# Editing a nanobody against muconolactone Delta-isomerase

Muconolactone Delta-isomerase is a bacterial enzyme involved in breaking down aromatic compounds. The site considered here is mostly helical, with acidic side chains set among leucines and other nonpolar residues.

Target sequence: MLFHVKMIVKLPVDMDPGKAFKLKADEKELAQGLMREGKWRRLWRIAGQYANYSVFDVASVQELHDTLMQLPLFPYMEIEVNPLCRHPSSIREDDSWSNLKKAGVRRPINPRHHNYKTRPEP

Starting nanobody: EVQLVESGGGVVQPGGSLRLSCAASGFTFSRFIMSWVRQAPGKGPEWVSRIFFSGKQKYYADSVKGRFTISRDNSKNTLYLQMNSLRPEDTALYYCARWFGPAGEFDSSSQGTLVTVSS

Modelled complex:
């Protein structure tokens, strides 16, 4: 299932800068890991805000919740969720969730995902 | 109720091996990033390893790279840590955790499993 998710991050103004830096670094690592797993398909900065528009590809609302609550910044987020379905006017194959492989339609595969094990780790 | 139960610790000589297990219940195990954390005597907690949902993405602290292997079996709700070439500095209480913020994922219900590496 596809979900449009808006995440607005509101860190306390008096948060220790070292803690904020570590939370942001951990968030980036987990977000990129979720992208490599195919669960976080799109991520855009909302210009001028500490916020994003995202598209998640997960099996259920419960899986979406379980995924979002694992984000280090989750306690500091205001989150809006809109479930999506395919629009009948769409011509893009990637407007559908990963289950299209079962119907004989394939998602584009990024070969660079196969290099995870050569990537430096924390 | 979330439960994480560690086992497989013991006393081994330097250069030895141990396999730790973590049995999970009370949540959908396959939906969570899992970690091993250790606490040596007189020290704070140290992250050891992390594994993503499918088990394909694995991450290690520099101190254990090449010696330790994390794995998971989602059908058995079990997390593993294979520890090879053990050193005295690996002596610690080892526990598993769900990777999510400090508030609940390291909850006091877990006792951990003790690993002692000594001659």
């Amino acid at each position: 299932m596809l979900f449009h998710v808006k995440m607005i991050v509101k860190l306390p103004v008096d948060m220790d800068p070292g803690k904020a830096f570590k939370l942001k670094a951990d968030e980036k690592e987990l977000a990129q890991g979720l992208m490599r797993e195919g669960k976080w398909r799109r991520l855009w900065r909302i210009a001028g805000q500490y916020a994003n528009y995202s598209v998640f590809d997960v099996a259920s609302v419960q899986e979406l919740h379980d995924t979002l609550m694992q984000l280090p910044l989750f306690p500091y987020m205001e989150i809006e969720v809109n479930p999506l379905c395919r629009h009948p006017s769409s011509i893009r194959e990637d407007d559908s969730w990963s289950n299209l492989k079962k119907a004989g339609v394939r998602r584009p595969i990024n070969p660079r995902h196969h290099n995870y094990k050569t990537r430096p780790e924390p | 109720e979330v439960q994480l139960v560690e086992s497989g610790g013991g006393v081994v000589q330097p250069g030895g091996s141990l396999r730790l297990s973590c049995a999970a219940s009370g949540f959908t195990f396959s939906r969570f990033i899992m970690s091993w954390v250790r606490q040596a005597p007189g020290k704070g907690p140290e992250w050891v390893s992390r594994i993503f949902f499918s088990g394909k993405q694995k991450y290690y602290a520099d101190s254990v790279k090449g010696r330790f292997t994390i794995s998971r079996d989602n059908s058995k709700n079990t997390l593993y840590l294979q520890m090879n070439s053990l050193r005295p500095e690996d002596t610690a209480l080892y526990y598993c955790a769900r990777w999510f913020g400090p508030a609940g994922e390291f909850d006091s219900s877990s006792q951990g499993t003790l690993v002692t590496v000594s001659s």

All structures and binding changes were computed, not measured. Numbering runs sequentially along each chain, without an antibody scheme. Target residues are always labelled as such; all others belong to the binder.

At the start, I33, F52, F53 and W99 covered a patch around target L30 and L34. R31 and R50 formed salt bridges with target D66 and E29, respectively, while S54 and Q57 hydrogen-bonded to target E37. Each mutant was built from the best design so far.

## 1. F52->I + K58->N

Here F52->I + K58->N sharply lowered predicted binding, and the starting design stayed. F52 had rested against target L30, G33 and E37, whereas K58 had no lasting contact. The mutant could not be placed reliably on the target. Losing the aromatic ring was the likelier cause, although neither edit was tested alone.

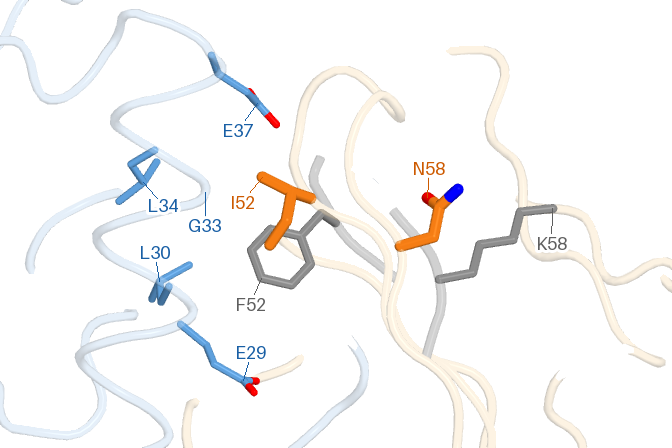
F52->I + K58->N near target L30, G33 and E37, with old side chains gray, new ones orange and target residues blue. In every panel, a dashed line is a polar contact in that particular model; the description keeps to bonds found in a majority of the models.

## 2. Y59->K

With Y59->K, the predicted interface was likely better than that of the best design so far. Tyrosine had only grazed target E29 and R36. Lysine lay against target E29 and formed a salt bridge with it, and the binder shifted. A flexible, positive side chain probably suited this acidic spot. K59 was carried forward.

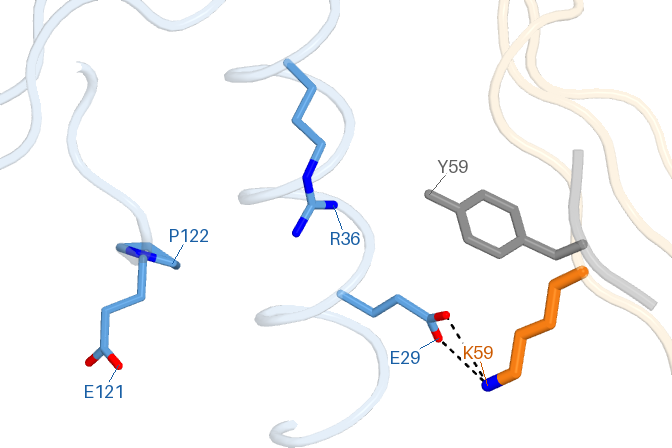
Y59->K with target E29 and R36.

## 3. R31->I + S54->T + W99->R + G101->A

By the model's reckoning, R31->I + S54->T + W99->R + G101->A made a weaker binder, and the edits were dropped. I31 touched target D66 but could not form the salt bridge. T54 lost serine's hydrogen bonds to target E37, R99 lost tryptophan's packing against target L30, and A101 found no steady partner. Any of these losses could have contributed.

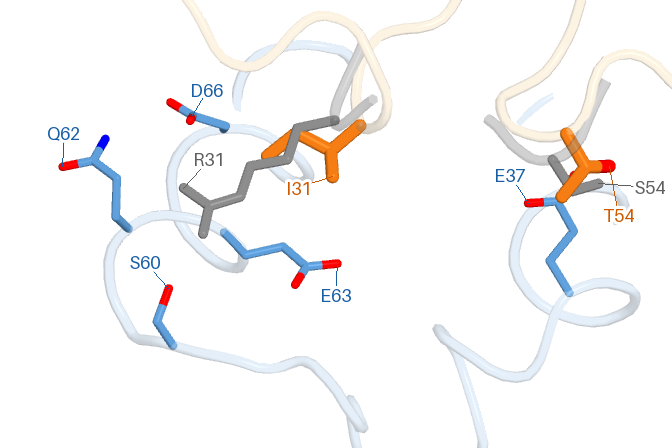
R31->I + S54->T with target E37, E63 and D66.

## 4. I33->Q + S54->R

Adding I33->Q + S54->R was expected to make binding much weaker, so neither was kept. No dependable complex emerged. I33 had touched target L30 and made a backbone hydrogen bond with target Q70, while S54 had bonded to target E37. A polar group beside the leucine, or arginine's bulk at 54, may have disrupted the fit.

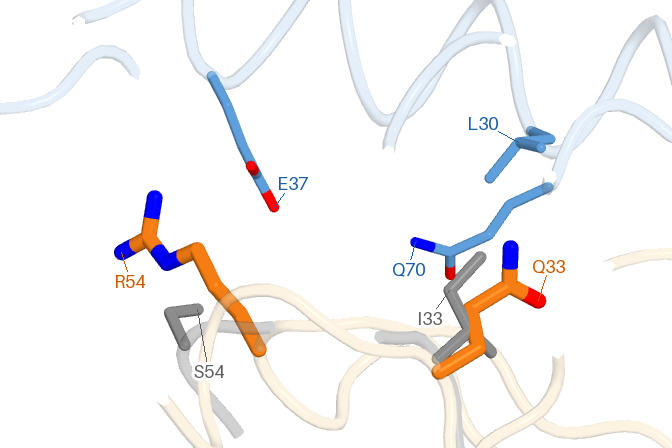
I33->Q + S54->R with target L30, E37 and Q70.

## 5. D107->T

For predicted binding, D107->T was roughly neutral and was not adopted. Neither residue made steady contact with the target. Elsewhere, P102 came against target L23, with no evident benefit.

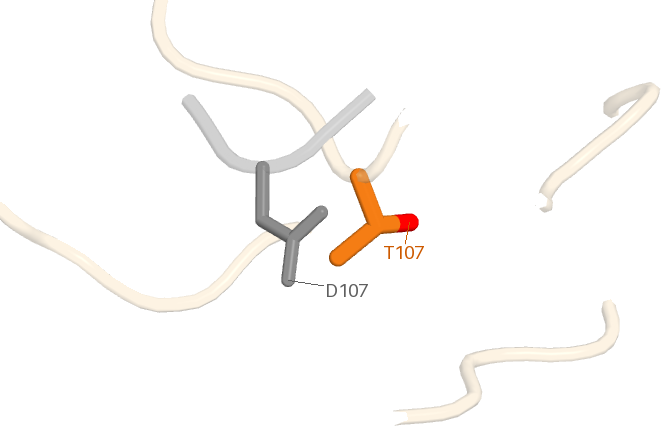
D107->T, with no target residue near enough to draw.

## 6. R31->G + F32->W + F52->L + S54->R

Here R31->G + F32->W + F52->L + S54->R greatly lowered modelled binding and was discarded. R31 and F32 had engaged target D66 and Q70, while F52 and S54 had met target E37. Both areas were thus altered at once. With no trustworthy placement of the mutant, the loss could not be traced to one edit.

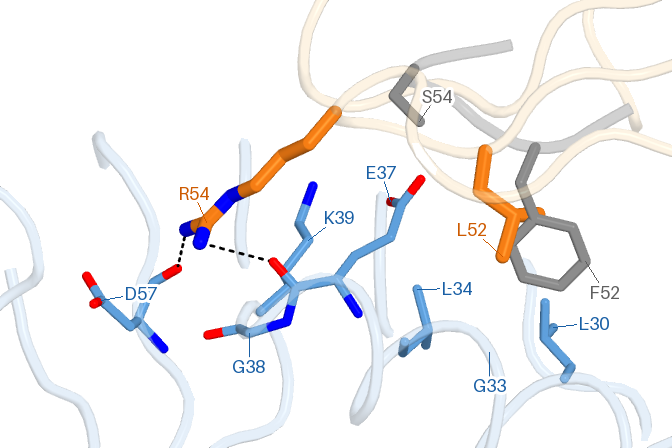
F52->L + S54->R with target L30, G33, L34 and E37.

## 7. F53->H

The computed interface for F53->H was likely equal to that of the best design so far, which stayed in place. Phenylalanine had contacted target L34, E37 and K39, and the smaller, more polar histidine kept only the last. The other two contacts appeared dispensable in this setting.

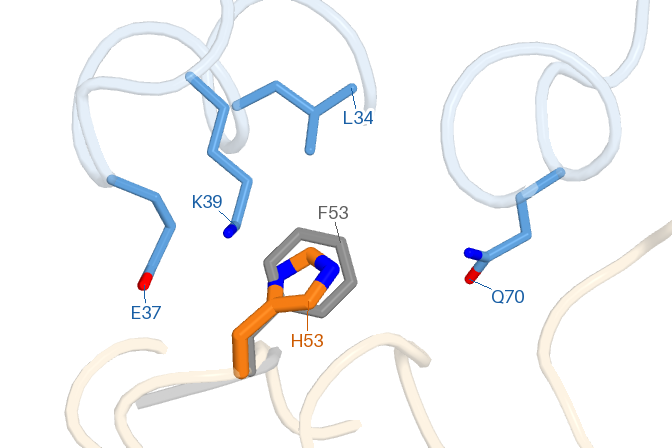
F53->H with target L34, E37 and K39.

## 8. R31->N + F53->H + G101->A + A103->P

The R31->N + F53->H + G101->A + A103->P mutant was predicted to be a stronger binder, and all four edits were carried forward. N31 replaced the salt bridge to target D66 with a hydrogen bond and packing. The added methyl of A101 settled against target P72, P103 brushed target D26, and H53 again touched target K39. K59 lost its packing on target E29 but kept the salt bridge. Since F53->H alone had been neutral, the gain probably involved the other edits.

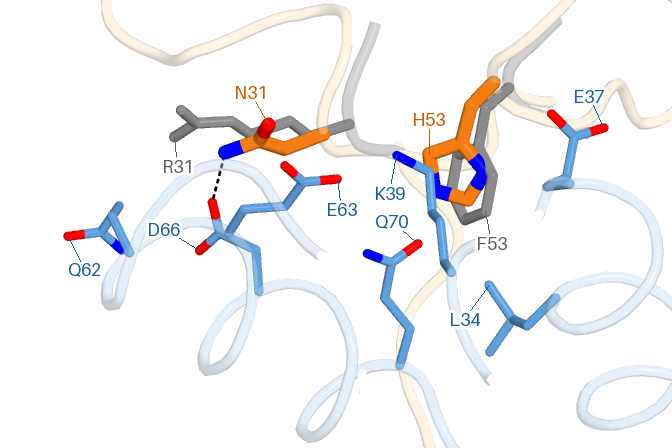
R31->N + F53->H with target K39, E63, D66 and Q70.

## 9. S54->W

Adding S54->W was expected to weaken binding greatly, and serine was retained. Tryptophan spread over target L30, G33, L34 and E37, but the hydrogen bonds from both position 54 and Q57 to target E37 disappeared. This single edit suggested that extra nonpolar contact could not replace a small donor's fit against the carboxylate.

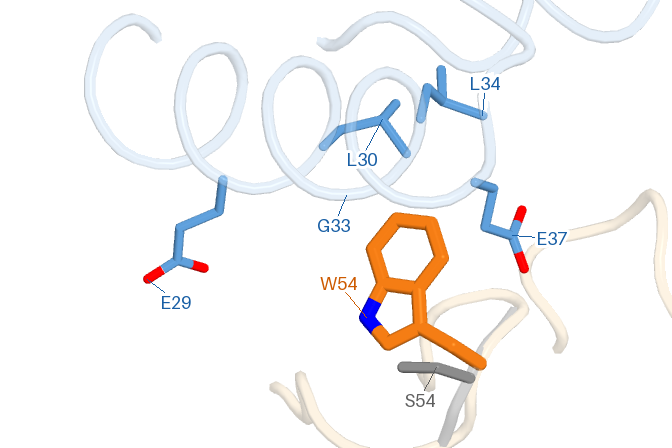
S54->W with target L30, G33, L34 and E37, the old binder laid onto the new pose.

## 10. N31->R + I33->L + H53->F + A101->G

For modelled binding, N31->R + I33->L + H53->F + A101->G was strongly detrimental and was rejected. Three edits restored starting residues: R31 regained its salt bridge, F53 met target L34 and E37, and G101 only skimmed target P72. The new L33 kept the backbone bond to target Q70 but lost contact with target L30. Isoleucine's branching may therefore have mattered, though the reversions clouded that inference.

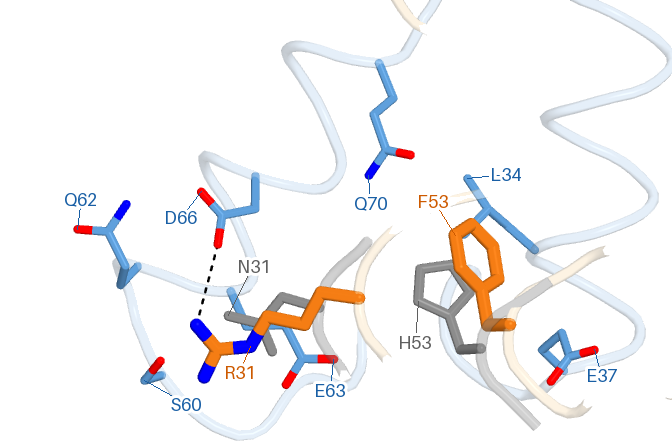
N31->R + H53->F with target L34, E37, E63 and D66.

## 11. N31->Q + S54->Y + Q57->T + P102->F

Here N31->Q + S54->Y + Q57->T + P102->F lowered predicted binding steeply and was set aside. The binder sat differently. Q31 bonded to target E63 instead of target D66, and T57 left target G33, R36 and E37 for target E29. Y54 still bonded to target E37, and F102 reached target F74 and P75. The new contacts apparently did not make up for the old arrangement.

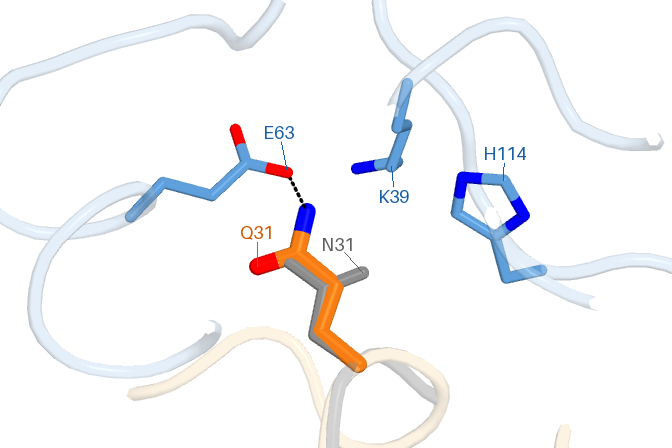
N31->Q with target K39, E63 and H114, the old binder laid onto the new pose.

## 12. N31->F + F32->Y + H53->F + K59->E

With N31->F + F32->Y + H53->F + K59->E, the predicted interface was likely far worse, and nothing was kept. F31 lost the hydrogen bond to target D66, and Y32 lost its packing there. Q57 also lost its bonds to target G33 and E37. Reversing the charge at 59 removed the salt bridge to target E29 and plausibly introduced repulsion.

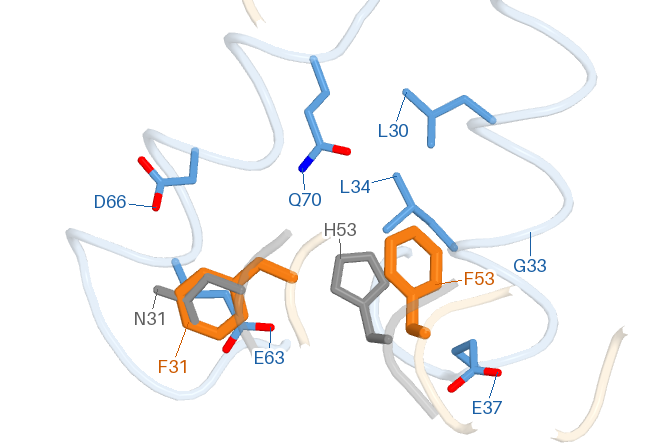
N31->F + H53->F with target L34, E37, E63 and D66.

## 13. N31->R + Q57->F + K59->Y + P103->A

By the model's reckoning, N31->R + Q57->F + K59->Y + P103->A gave a far weaker binder than the best design so far, which stood. Three edits were reversions, including one that traded the salt bridge with target E29 for a hydrogen bond to target R36. F57 lay against target R36 and E37, but its ring could not supply glutamine's hydrogen bonds. Both losses may have counted.

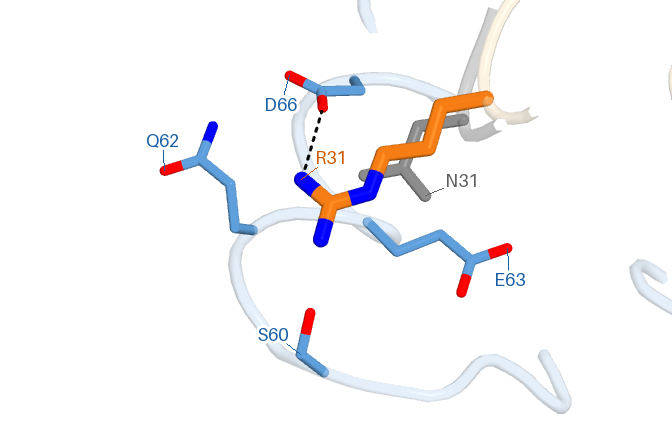
N31->R with target Q62, E63 and D66.

## 14. F100->S + E105->L

Adding F100->S + E105->L was expected to make binding tighter, and both were carried forward. F100 had only grazed target M69, and E105, S100 and L105 had no steady target contact, so direct contacts did not explain the gain. Elsewhere, K59, W99 and A101 gained packing against target E29, P72 and D26, respectively. The edited loop may have settled more favorably.

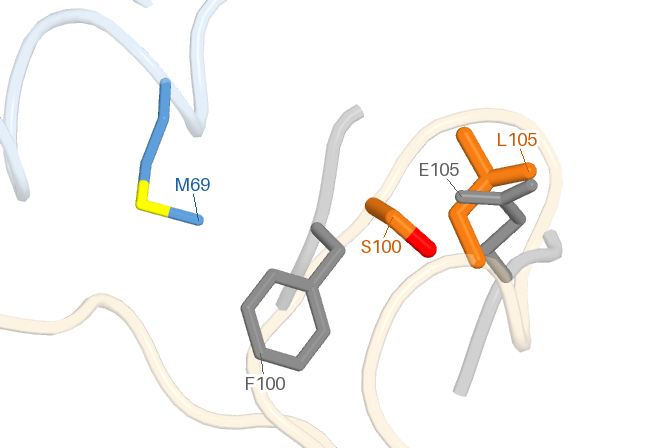
F100->S + E105->L with target M69.

## 15. F32->Y + S54->F + K59->V + F106->M

For computed binding, F32->Y + S54->F + K59->V + F106->M was highly detrimental and was dropped. Y32 gained a hydrogen bond to target D66, and H53 gained bonds to target E37. However, positions 54 and 57 lost their side-chain bonds to that glutamate, V59 no longer engaged target E29, and M106 gave up most of phenylalanine's contact with target M69 and Q70. The losses seemingly outweighed the gains.

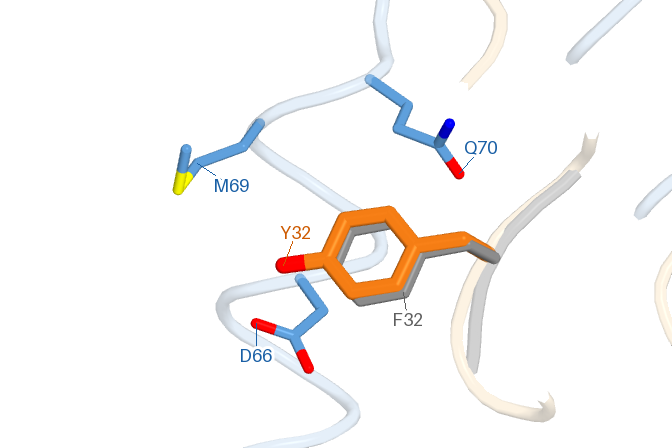
F32->Y with target D66, M69 and Q70.

## 16. W99->K

Here W99->K lowered predicted binding, and tryptophan stayed. Lysine still lay against target L30 but lost the contact with target P72 and the backbone bond to target Q70. F106 also came away from target M69 and Q70. Although N31 and A101 gained backbone bonds, a flexible chain seemed a poor substitute for the broad indole ring.

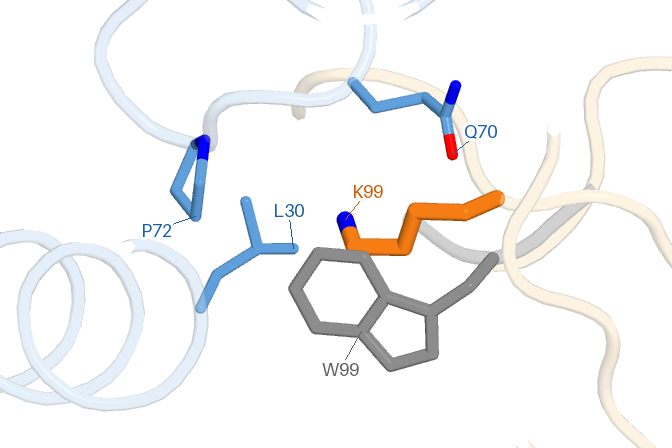
W99->K with target L30, Q70 and P72.

## 17. F52->H + K59->R + R98->S + F106->W

The modelled interface for F52->H + K59->R + R98->S + F106->W was likely far worse than that of the best design so far, and the edits were discarded. No reliable bound arrangement was found. R98 had scarcely reached the target, but F52 had covered target L30, G33, L34 and E37, K59 had paired with target E29, and F106 had met target M69 and Q70. Even chemically similar replacements may have disturbed these fits.

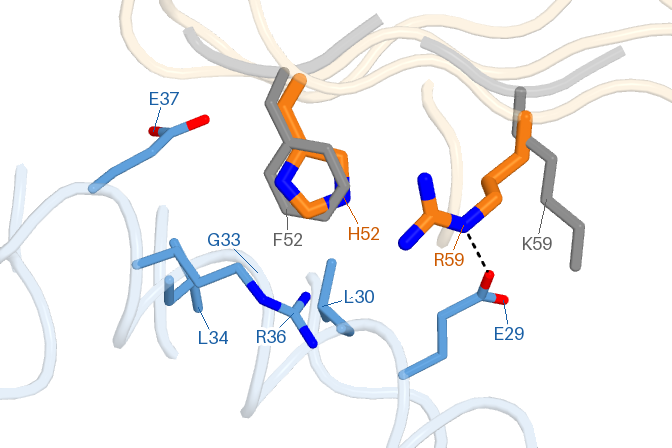
F52->H + K59->R with target E29, L30, G33, L34 and E37.

## The resulting design

Mutant 14 was the best overall, with far better predicted binding than the start. It carried R31->N + F53->H + Y59->K + F100->S + G101->A + A103->P + E105->L.

Final sequence: EVQLVESGGGVVQPGGSLRLSCAASGFTFSNFIMSWVRQAPGKGPEWVSRIFHSGKQKKYADSVKGRFTISRDNSKNTLYLQMNSLRPEDTALYYCARWSAPPGLFDSSSQGTLVTVSS

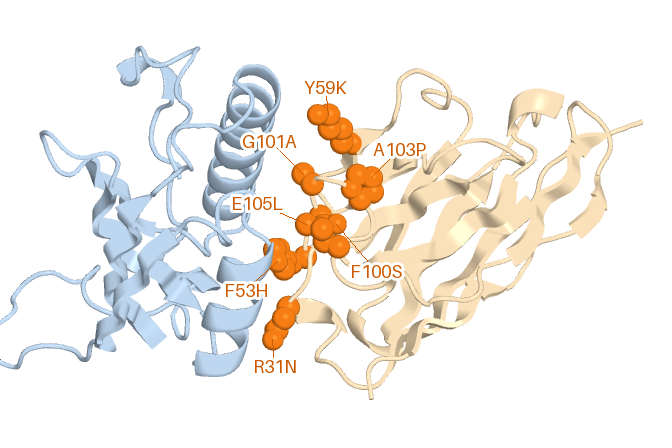
The final complex, with the target pale blue, the binder pale orange and side chains that differ from the start as orange spheres.

## What this target wants from a binder

The predictions favored a nonpolar center bordered by well-placed polar groups. Single edits gave the clearest evidence, supporting a positive lysine at 59 beside target E29, a small hydrogen-bonding serine at 54 against target E37, and a broad tryptophan at 99 across target L30 and P72. Position 53 accepted either phenylalanine or histidine.

Combined edits gave less certain support for nonpolar I33 and aromatic F52 around target L30, and for Q57 as a second donor to target E37. Along target D66, M69 and Q70, the favored design placed the amide of N31 and the rings of F32 and F106, with the small A101 against target P72. R50 also paired with target E29 but was never varied.

The predictions argued against bulk at 54 and a long, charged side chain at 99. More tentatively, they disfavored removing the positive charge at 59, the ring at 52 or the amide at 57. Added contact did not help when it came at the cost of the hydrogen bonds from S54 and Q57 to target E37.